The target was a DUF4810 domain-containing protein from Gammaproteobacteria: MKRITLIALAISTLSGCVNVSESGYYWGDYSHSYYSYLQEPSKENISEHYEVLMSIVETSDIEKLKVPAGIYAELGYMHSKKGEYDAAIAFYNKEIELYPESTVLIGTLIKQLKEQTPTNQVTETNEQQS

The starting binder was a nanobody, numbered here sequentially rather than by an antibody scheme: EVQLVESGGGLVQPGGSLRLSCAASGVIIYTYDIGWFRQAPGKGREFVATHDSGIVDDRTNYADSVKGRFTISRDNAGNSVYLQMNSLRAEDTAVYYCLFTRTSRYYPGLSRDYWGQGTQVTVSS

Modelled complex:
């Protein structure tokens, strides 16, 4: 009992604080990684921005903060570009759940992905865009 | 709650094949690195194979002892990971464990590691 209490107290003293905006959101390195990603979308910058987005989600969960608007949507978009449509839809649904005002826009993106989801129609005979 | 369930182990003769499965629930597996490890009796846990999920590209890595014989894969629907084991040898006898892991870059002490219960593979004539 006393040993467990001491261990728990030591663990809580090792927990760090994070910088939170005036609005109560954790943004981490978002501004830097987003700018770099937009200016030069190299494999390195894409990967860095993705890790920053994931860190915002992870840190917000630990700190009991709301994930900022658009973070889940960007994650969804990046997975959609890789062709991981189940992950993209899962992240898009998280965006709508937290920010219902985005339902029309994000719902359109989900609909487009479900229409592109492979159903044995990945051959050139069904390709219209090339 | 995250749960991983391995299956597909068993007794097989040398030169035979087995396919291990690891079914995941409670996670989006595309956000995790995935691995297979094994532990023979009286030995420490040994790396076998990984599938490192990158947002740009994926990478697979194999222990030298299994290269060309084992193949890690992930199903397209996203819930299961496989280890195809061909040309099995007596030294492949072990309990095989799947691992899903995600290391936080900004909180290094907060890694999310999930292990399965293990499945026994025995290669014996």
């Amino acid at each position: 009992m006393k040993r467990i209490t001491l261990i728990a107290l030591a663990i809580s003293t090792l927990s760090g604080c994070v910088n939170v905006s005036e609005s109560g959101y954790y943004w981490g390195d978002y501004s830097h990684s987003y700018y770099s990603y937009l200016q030069e979308p190299s494999k390195e910058n894409i990967s860095e921005h993705y890790e920053v987005l994931m860190s915002i989600v992870e840190t917000s969960d630990i700190e009991k903060l709301k994930v900022p608007a658009g973070i889940y949507a960007e994650l969804g978009y990046m997975h959609s570009k890789k062709g991981e449509y189940d992950a993209a839809i899962a992240f898009y649904n998280k965006e709508i759940e937290l920010y219902p005002e985005s339902t029309v826009l994000i719902g359109t993106l989900i609909k487009q992905l479900k229409e592109q989801t492979p159903t044995n129609q990945v051959t050139e005979t069904n390709e219209q865009q090339s | 709650e995250v749960q991983l369930v391995e299956s597909g182990g068993g007794l097989v003769q040398p030169g035979g094949s087995l396919r291990l499965s690891c079914a995941a629930s409670g996670v989006i597996i595309y956000t995790y690195d995935i691995g297979w490890f094994r532990q023979a009796p009286g030995k420490g846990r040994e790396f076998v194979a990984t599938h490192d999920s990158g947002i740009v590209d994926d990478r697979t890595n194999y222990a030298d002892s299994v290269k060309g014989r084992f193949t890690i894969s992930r199903d397209n629907a996203g819930n299961s990971v496989y280890l195809q084991m061909n040309s099995l040898r007596a030294e492949d006898t072990a309990v095989y464990y799947c691992l899903f892991t995600r290391t936080s870059r900004y909180y290094p002490g907060l890694s999310r590691d999930y292990w399965g219960q293990g499945t026994q593979v025995t290669v014996s004539s």

All structures and binding outcomes below were computed by a structure prediction model, and none was measured.

Once the binder acquired Y30D in CDR1, the complex was predicted to be far less stable. The tyrosine had rested against target E84 and A87, whereas the aspartate variant could not be placed reliably. A negative charge next to target E84 was a plausible cause, and the starting design remained the baseline.

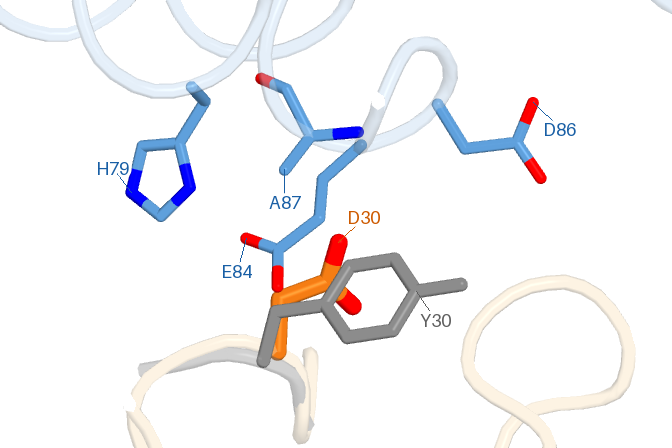
Y30D laid onto the earlier pose, with the old side chain in gray, the new one in orange and target H79, E84, D86 and A87 in blue. In every panel, a dashed line is a polar contact in that particular model; some don't hold up in repeat predictions, and the text doesn't count them.

The L110R variant, set against the baseline, was modelled as a roughly equivalent binder. This CDR3 leucine had only grazed target I62, and the longer arginine lay more fully against it. The added contact brought no evident benefit, so the mutation was not kept.

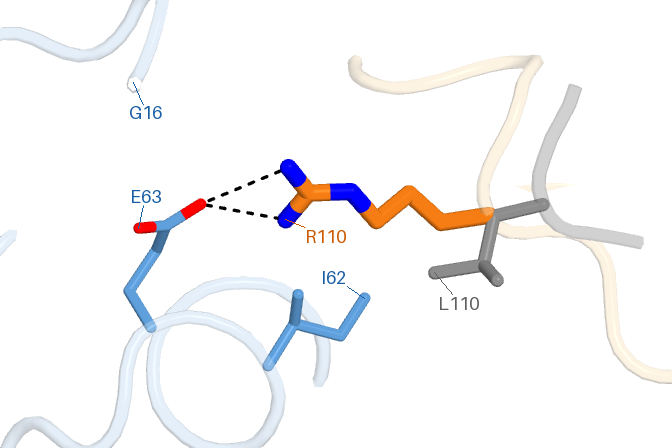
L110R with target G16, I62 and E63.

For Y106D in CDR3, the prediction was a large setback. The tyrosine had made only light contact with target E48 and E51, yet its replacement left no dependable binding arrangement. Aspartate probably suffered repulsion from those two glutamates, although losing the ring might also have unsettled the loop. The tyrosine stayed.

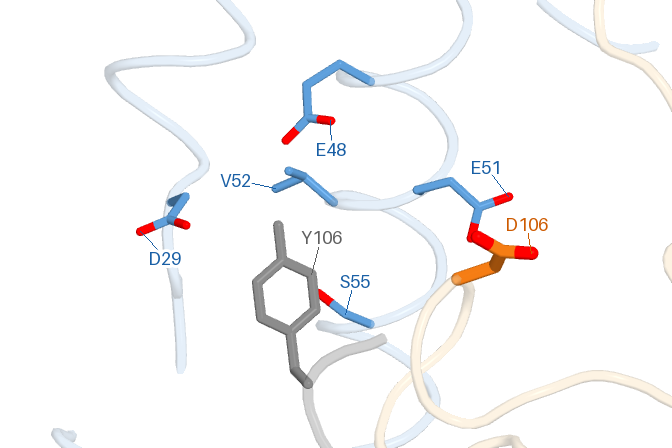
Y106D laid onto the earlier pose, with target D29, E48, E51, V52 and S55.

Following G54D in CDR2, the computed complex was more stable. Glycine had offered only a backbone hydrogen bond to target K82. Aspartate preserved that bond and added another to target S47, whose hydroxyl is a natural partner for a carboxylate. The extra bond was a likely source of the gain, and G54D entered the baseline.

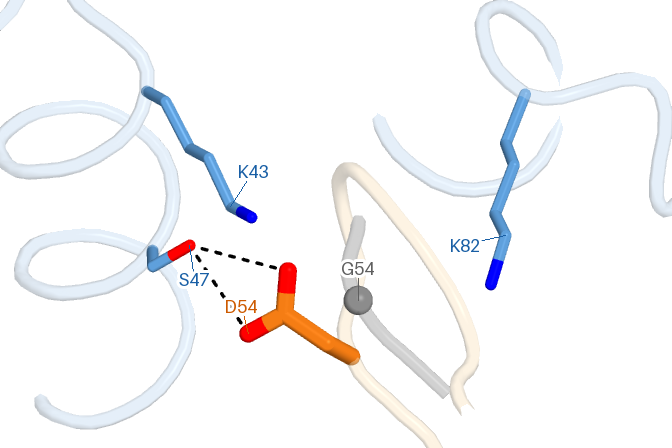
G54D with target K43, S47 and K82.

There was reason to expect that I28F+R102K+R105Y made binding weaker. In CDR1, phenylalanine covered target A87, A90 and F91 just as isoleucine had. In CDR3, lysine kept the arginine's salt bridge to target E58 but lost the bridge to E51 and the packing against M54, while binder position 105 still only brushed target E51. The binder also moved, separating its T31 from target F91 and its framework R74 from target K82 and E84. The lost salt bridges may have mattered, but no single mutation could be blamed, and all three were dropped.

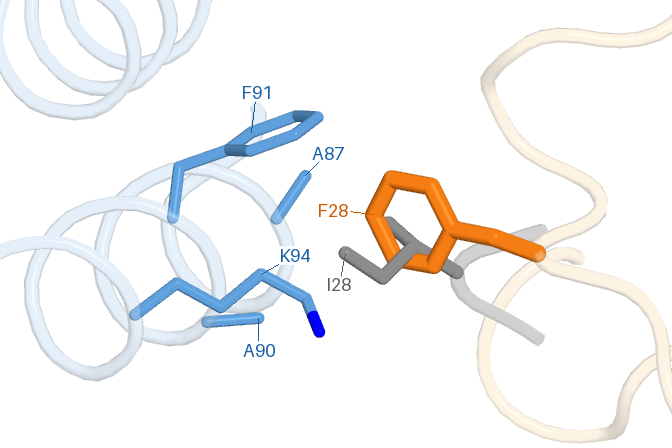
I28F with target A87, A90, F91 and K94.

With V56Q in CDR2, the complex was expected to be far less stable. Glutamine retained the valine's packing against target K43 and I46 and even added a hydrogen bond to the K43 backbone. However, the binder shifted: its I28 left target A87 and A90, and its D57 lost a salt bridge to target K43. Those losses apparently outweighed the local gain in this setting, and the baseline was unchanged.

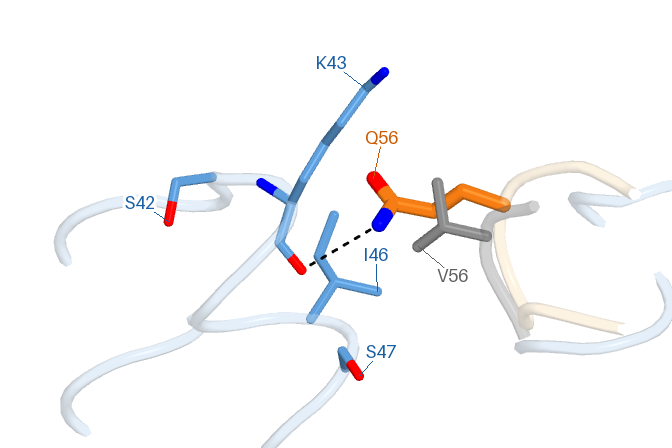
V56Q with target S42, K43, I46 and S47.

Compared with the baseline, the I55F variant was a far weaker binder in the prediction. This CDR2 isoleucine had nestled among target I46, Y50, M78 and H79, a largely nonpolar cluster. Phenylalanine gave no trustworthy placement, which suggested that its rigid ring was too large or too flat for the site despite being hydrophobic. It was discarded.

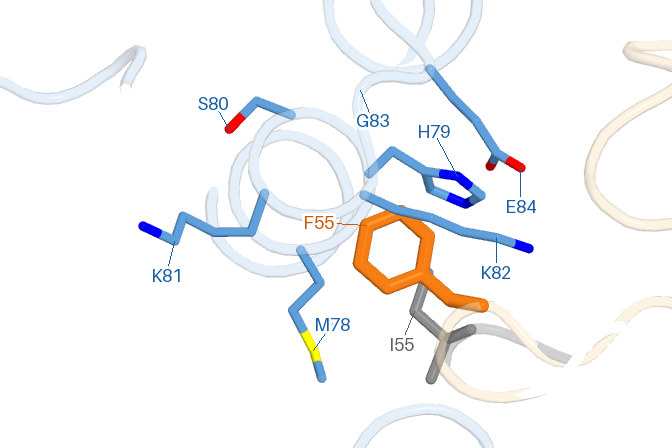
I55F laid onto the earlier pose, with target residues M78 through E84.

The predicted verdict on R102L was a large setback. The CDR3 arginine had formed salt bridges with target E51 and E58 while lying against M54 and E58. With leucine, no convincing complex emerged. A shorter, uncharged side chain could pair with neither glutamate, so positive charge and reach both seemed valuable here, and arginine was retained.

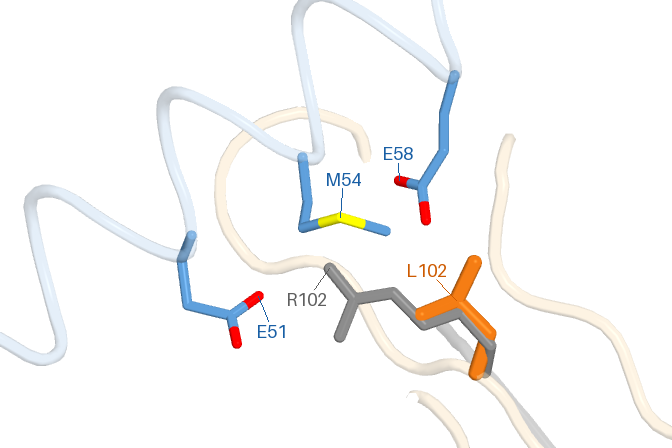
R102L laid onto the earlier pose, with target E51, M54 and E58.

After I55Q, the modelled complex was far less stable. The isoleucine's contacts with target I46, Y50, M78 and H79 gave way to an uncertain placement. Burying an amide is costly unless it finds hydrogen-bond partners, so glutamine was probably too polar for this cluster. The baseline stood.

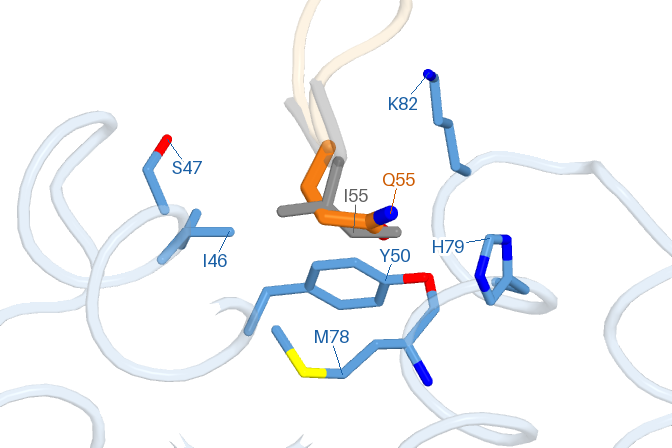
I55Q with target I46, S47, Y50, M78, H79 and K82.

The prediction for I55V gave reason to expect much weaker binding, and this mutation was also left behind. Valine is nonpolar and branched like isoleucine and only one carbon smaller, yet the binder no longer settled reliably against the target. Taken together, the three replacements suggested that the cluster around target Y50 and M78 required a particular size and shape as well as hydrophobicity.

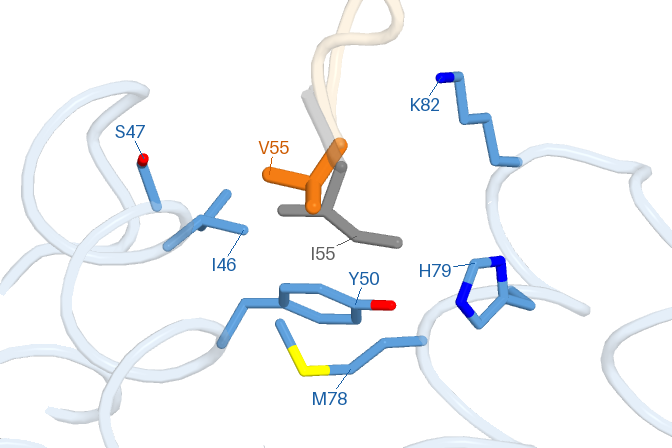
I55V with target I46, S47, Y50, M78, H79 and K82.

When the binder took on T103I in CDR3, the complex was predicted to be less stable. Threonine had made no consistent contact with the target. Isoleucine just reached target E51, and the binder changed position. These contacts did not explain the decline, although an effect on loop shape was possible. The threonine stayed.

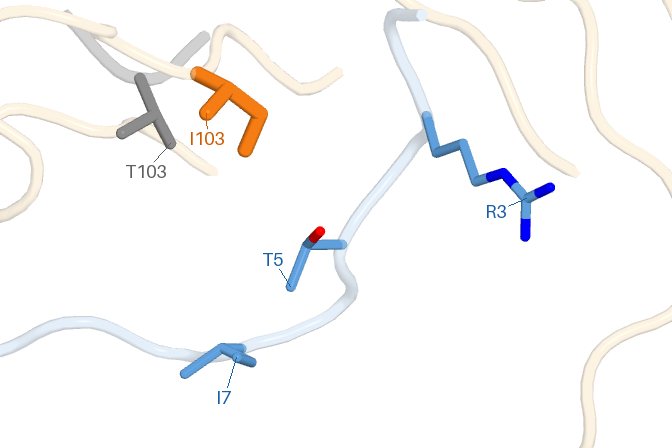
T103I with target R3, T5 and I7.

The D54S+G109S+D113S variant, set against the baseline, was computed to bind about equally well. Binder S54 kept the backbone hydrogen bond to target K82 but lacked the bond to S47, and neither mutated CDR3 position touched the target consistently before or after. As the binder shifted, new hydrogen bonds joined its S53 to target K82, and its S104 and R105 backbone to target E51. These may have offset the loss, but without a net gain the variant was not adopted.

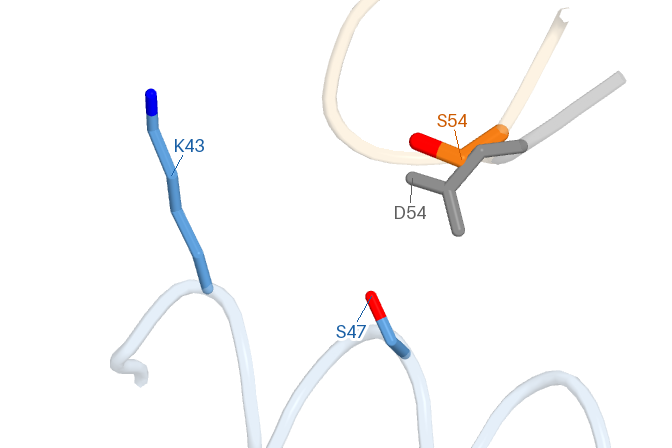
D54S from the triple variant, with target K43 and S47.

D54S alone amounted to a predicted setback. Again the backbone bond to target K82 survived and the bond to target S47 disappeared, this time with no gains elsewhere. This supported the value of the aspartate, which stayed in the baseline, and implied that G109S, D113S or both had compensated in the triple variant.

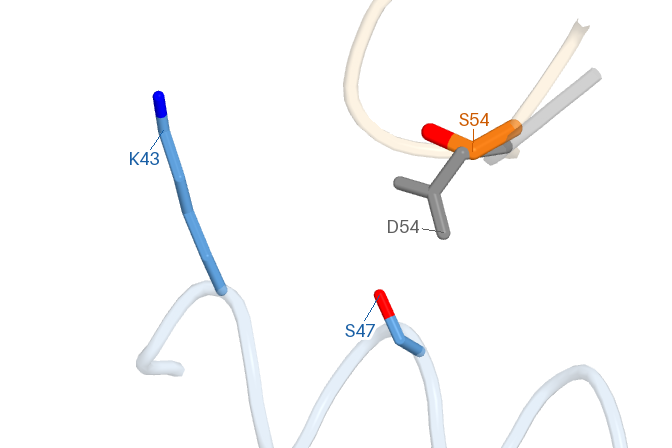
D54S as a single mutation, with target K43 and S47.

Following Y30V in CDR1, the modelled complex was more stable. Tyrosine had touched target E84 and A87, whereas valine touched only E84, so the contacts alone did not account for the improvement. Perhaps a compact, neutral side chain fitted more easily than the ring while avoiding the charge that aspartate had placed beside the glutamate. Y30V joined G54D in the baseline.

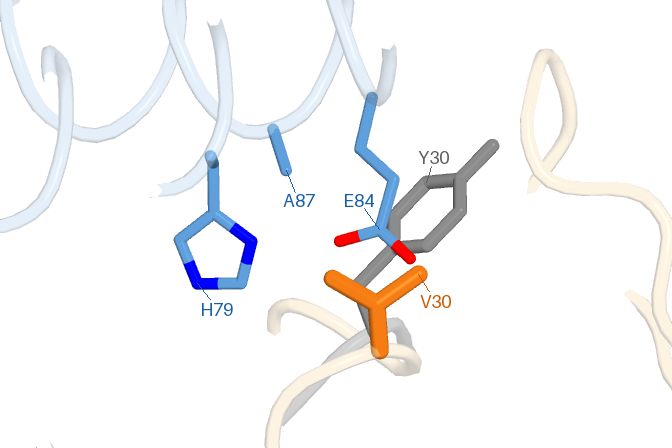
Y30V with target H79, E84 and A87.

There were grounds to expect that V56Q+R59F+S104W made binding stronger. In CDR3, serine had scarcely reached target E58, but tryptophan spread across target E51, M54, S55 and E58, along one face of a helix. In CDR2, glutamine kept the packing against target K43 and I46 and added hydrogen bonds to the K43 backbone and S47. Binder position 59 made no lasting contact as either arginine or phenylalanine.

The binder also repositioned. Its R105 and Y106 gained backbone hydrogen bonds to target E51, and its Y107 bonded to target D29. In exchange, binder I55 left target I46, and binder R102 lost its bridge to target E51 and its packing against E58. Since V56Q alone had fared badly, context evidently mattered, but this variant could not apportion the credit. All three mutations were carried forward.

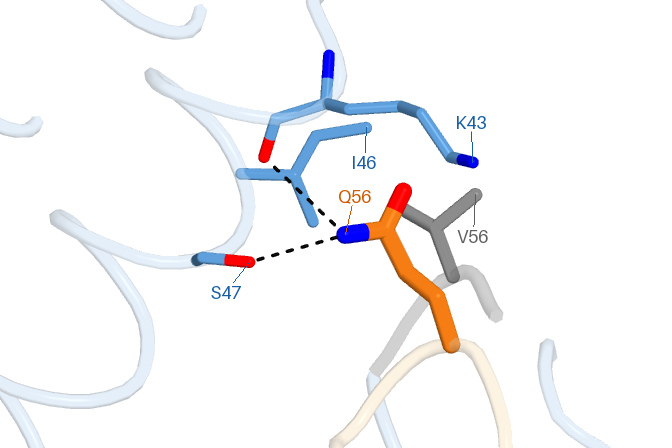
V56Q from the triple variant, with target K43, I46 and S47.

With the reversion W104S, the complex was predicted to be far less stable. Serine made a hydrogen bond to target E51 in place of the tryptophan's broad packing. Binder Q56 also lost its bond to target S47, and binder R105 and Y107 lost their backbone bonds to target E51. This single change showed that tryptophan was important in this background, probably because it both covered the helix and held other binder residues in position. It stayed, while the separate contributions of V56Q and R59F remained unknown.

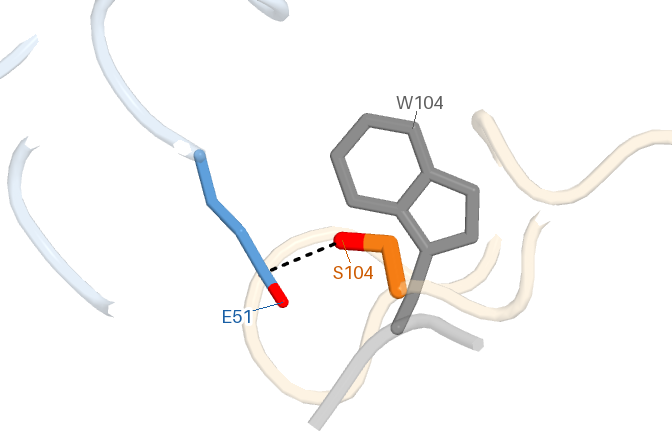
W104S with target E51, the old binder laid onto the new pose.

The best design overall carried Y30V+G54D+V56Q+R59F+S104W and was predicted to bind far better than the starting nanobody: EVQLVESGGGLVQPGGSLRLSCAASGVIIVTYDIGWFRQAPGKGREFVATHDSDIQDDFTNYADSVKGRFTISRDNAGNSVYLQMNSLRAEDTAVYYCLFTRTWRYYPGLSRDYWGQGTQVTVSS

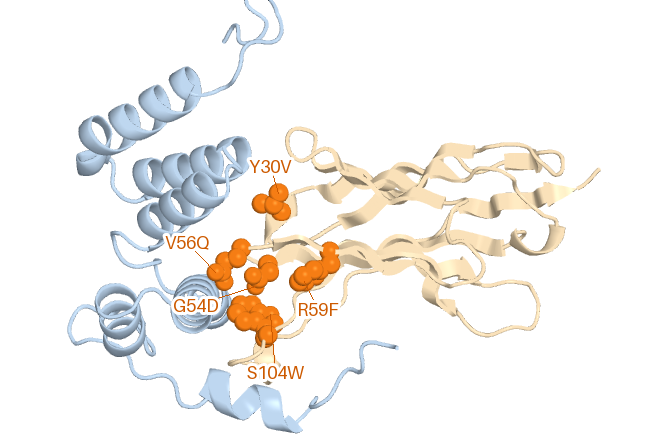
The whole final complex, with the target in pale blue, the binder in pale orange and the side chains that differ from the start as orange spheres.

Against this target, the predictions favored two hydrophobic anchors and a well-placed positive charge. Binder position 55 called for isoleucine against target Y50, M78 and H79, and position 104 for a broad aromatic side chain, tryptophan, across target E51, M54, S55 and E58. Binder position 102 did best with arginine, which ended up paired with target E58.

Around that core, the favored CDR1 had a small nonpolar valine at position 30, with its I28 and T31 covering the patch around target F91. In CDR2, aspartate was preferred to glycine or serine at position 54, although in the final complex it kept only its backbone bond to target K82, and binder Q56 supplied the bond to target S47. Binder D58 and R74 formed salt bridges with target K82 and E84, respectively, but were never varied. In CDR3, the backbone of residues 105 to 107 bonded to target E51, with the two tyrosines packing alongside.

The predictions argued against aspartate at binder positions 30 and 106, both near target glutamates, and against a larger, smaller or polar residue at 55. They also disfavored leucine at 102, isoleucine at 103 and shrinking 104 back to serine. A new local contact was no guarantee of progress, particularly when it cost contacts elsewhere in the interface.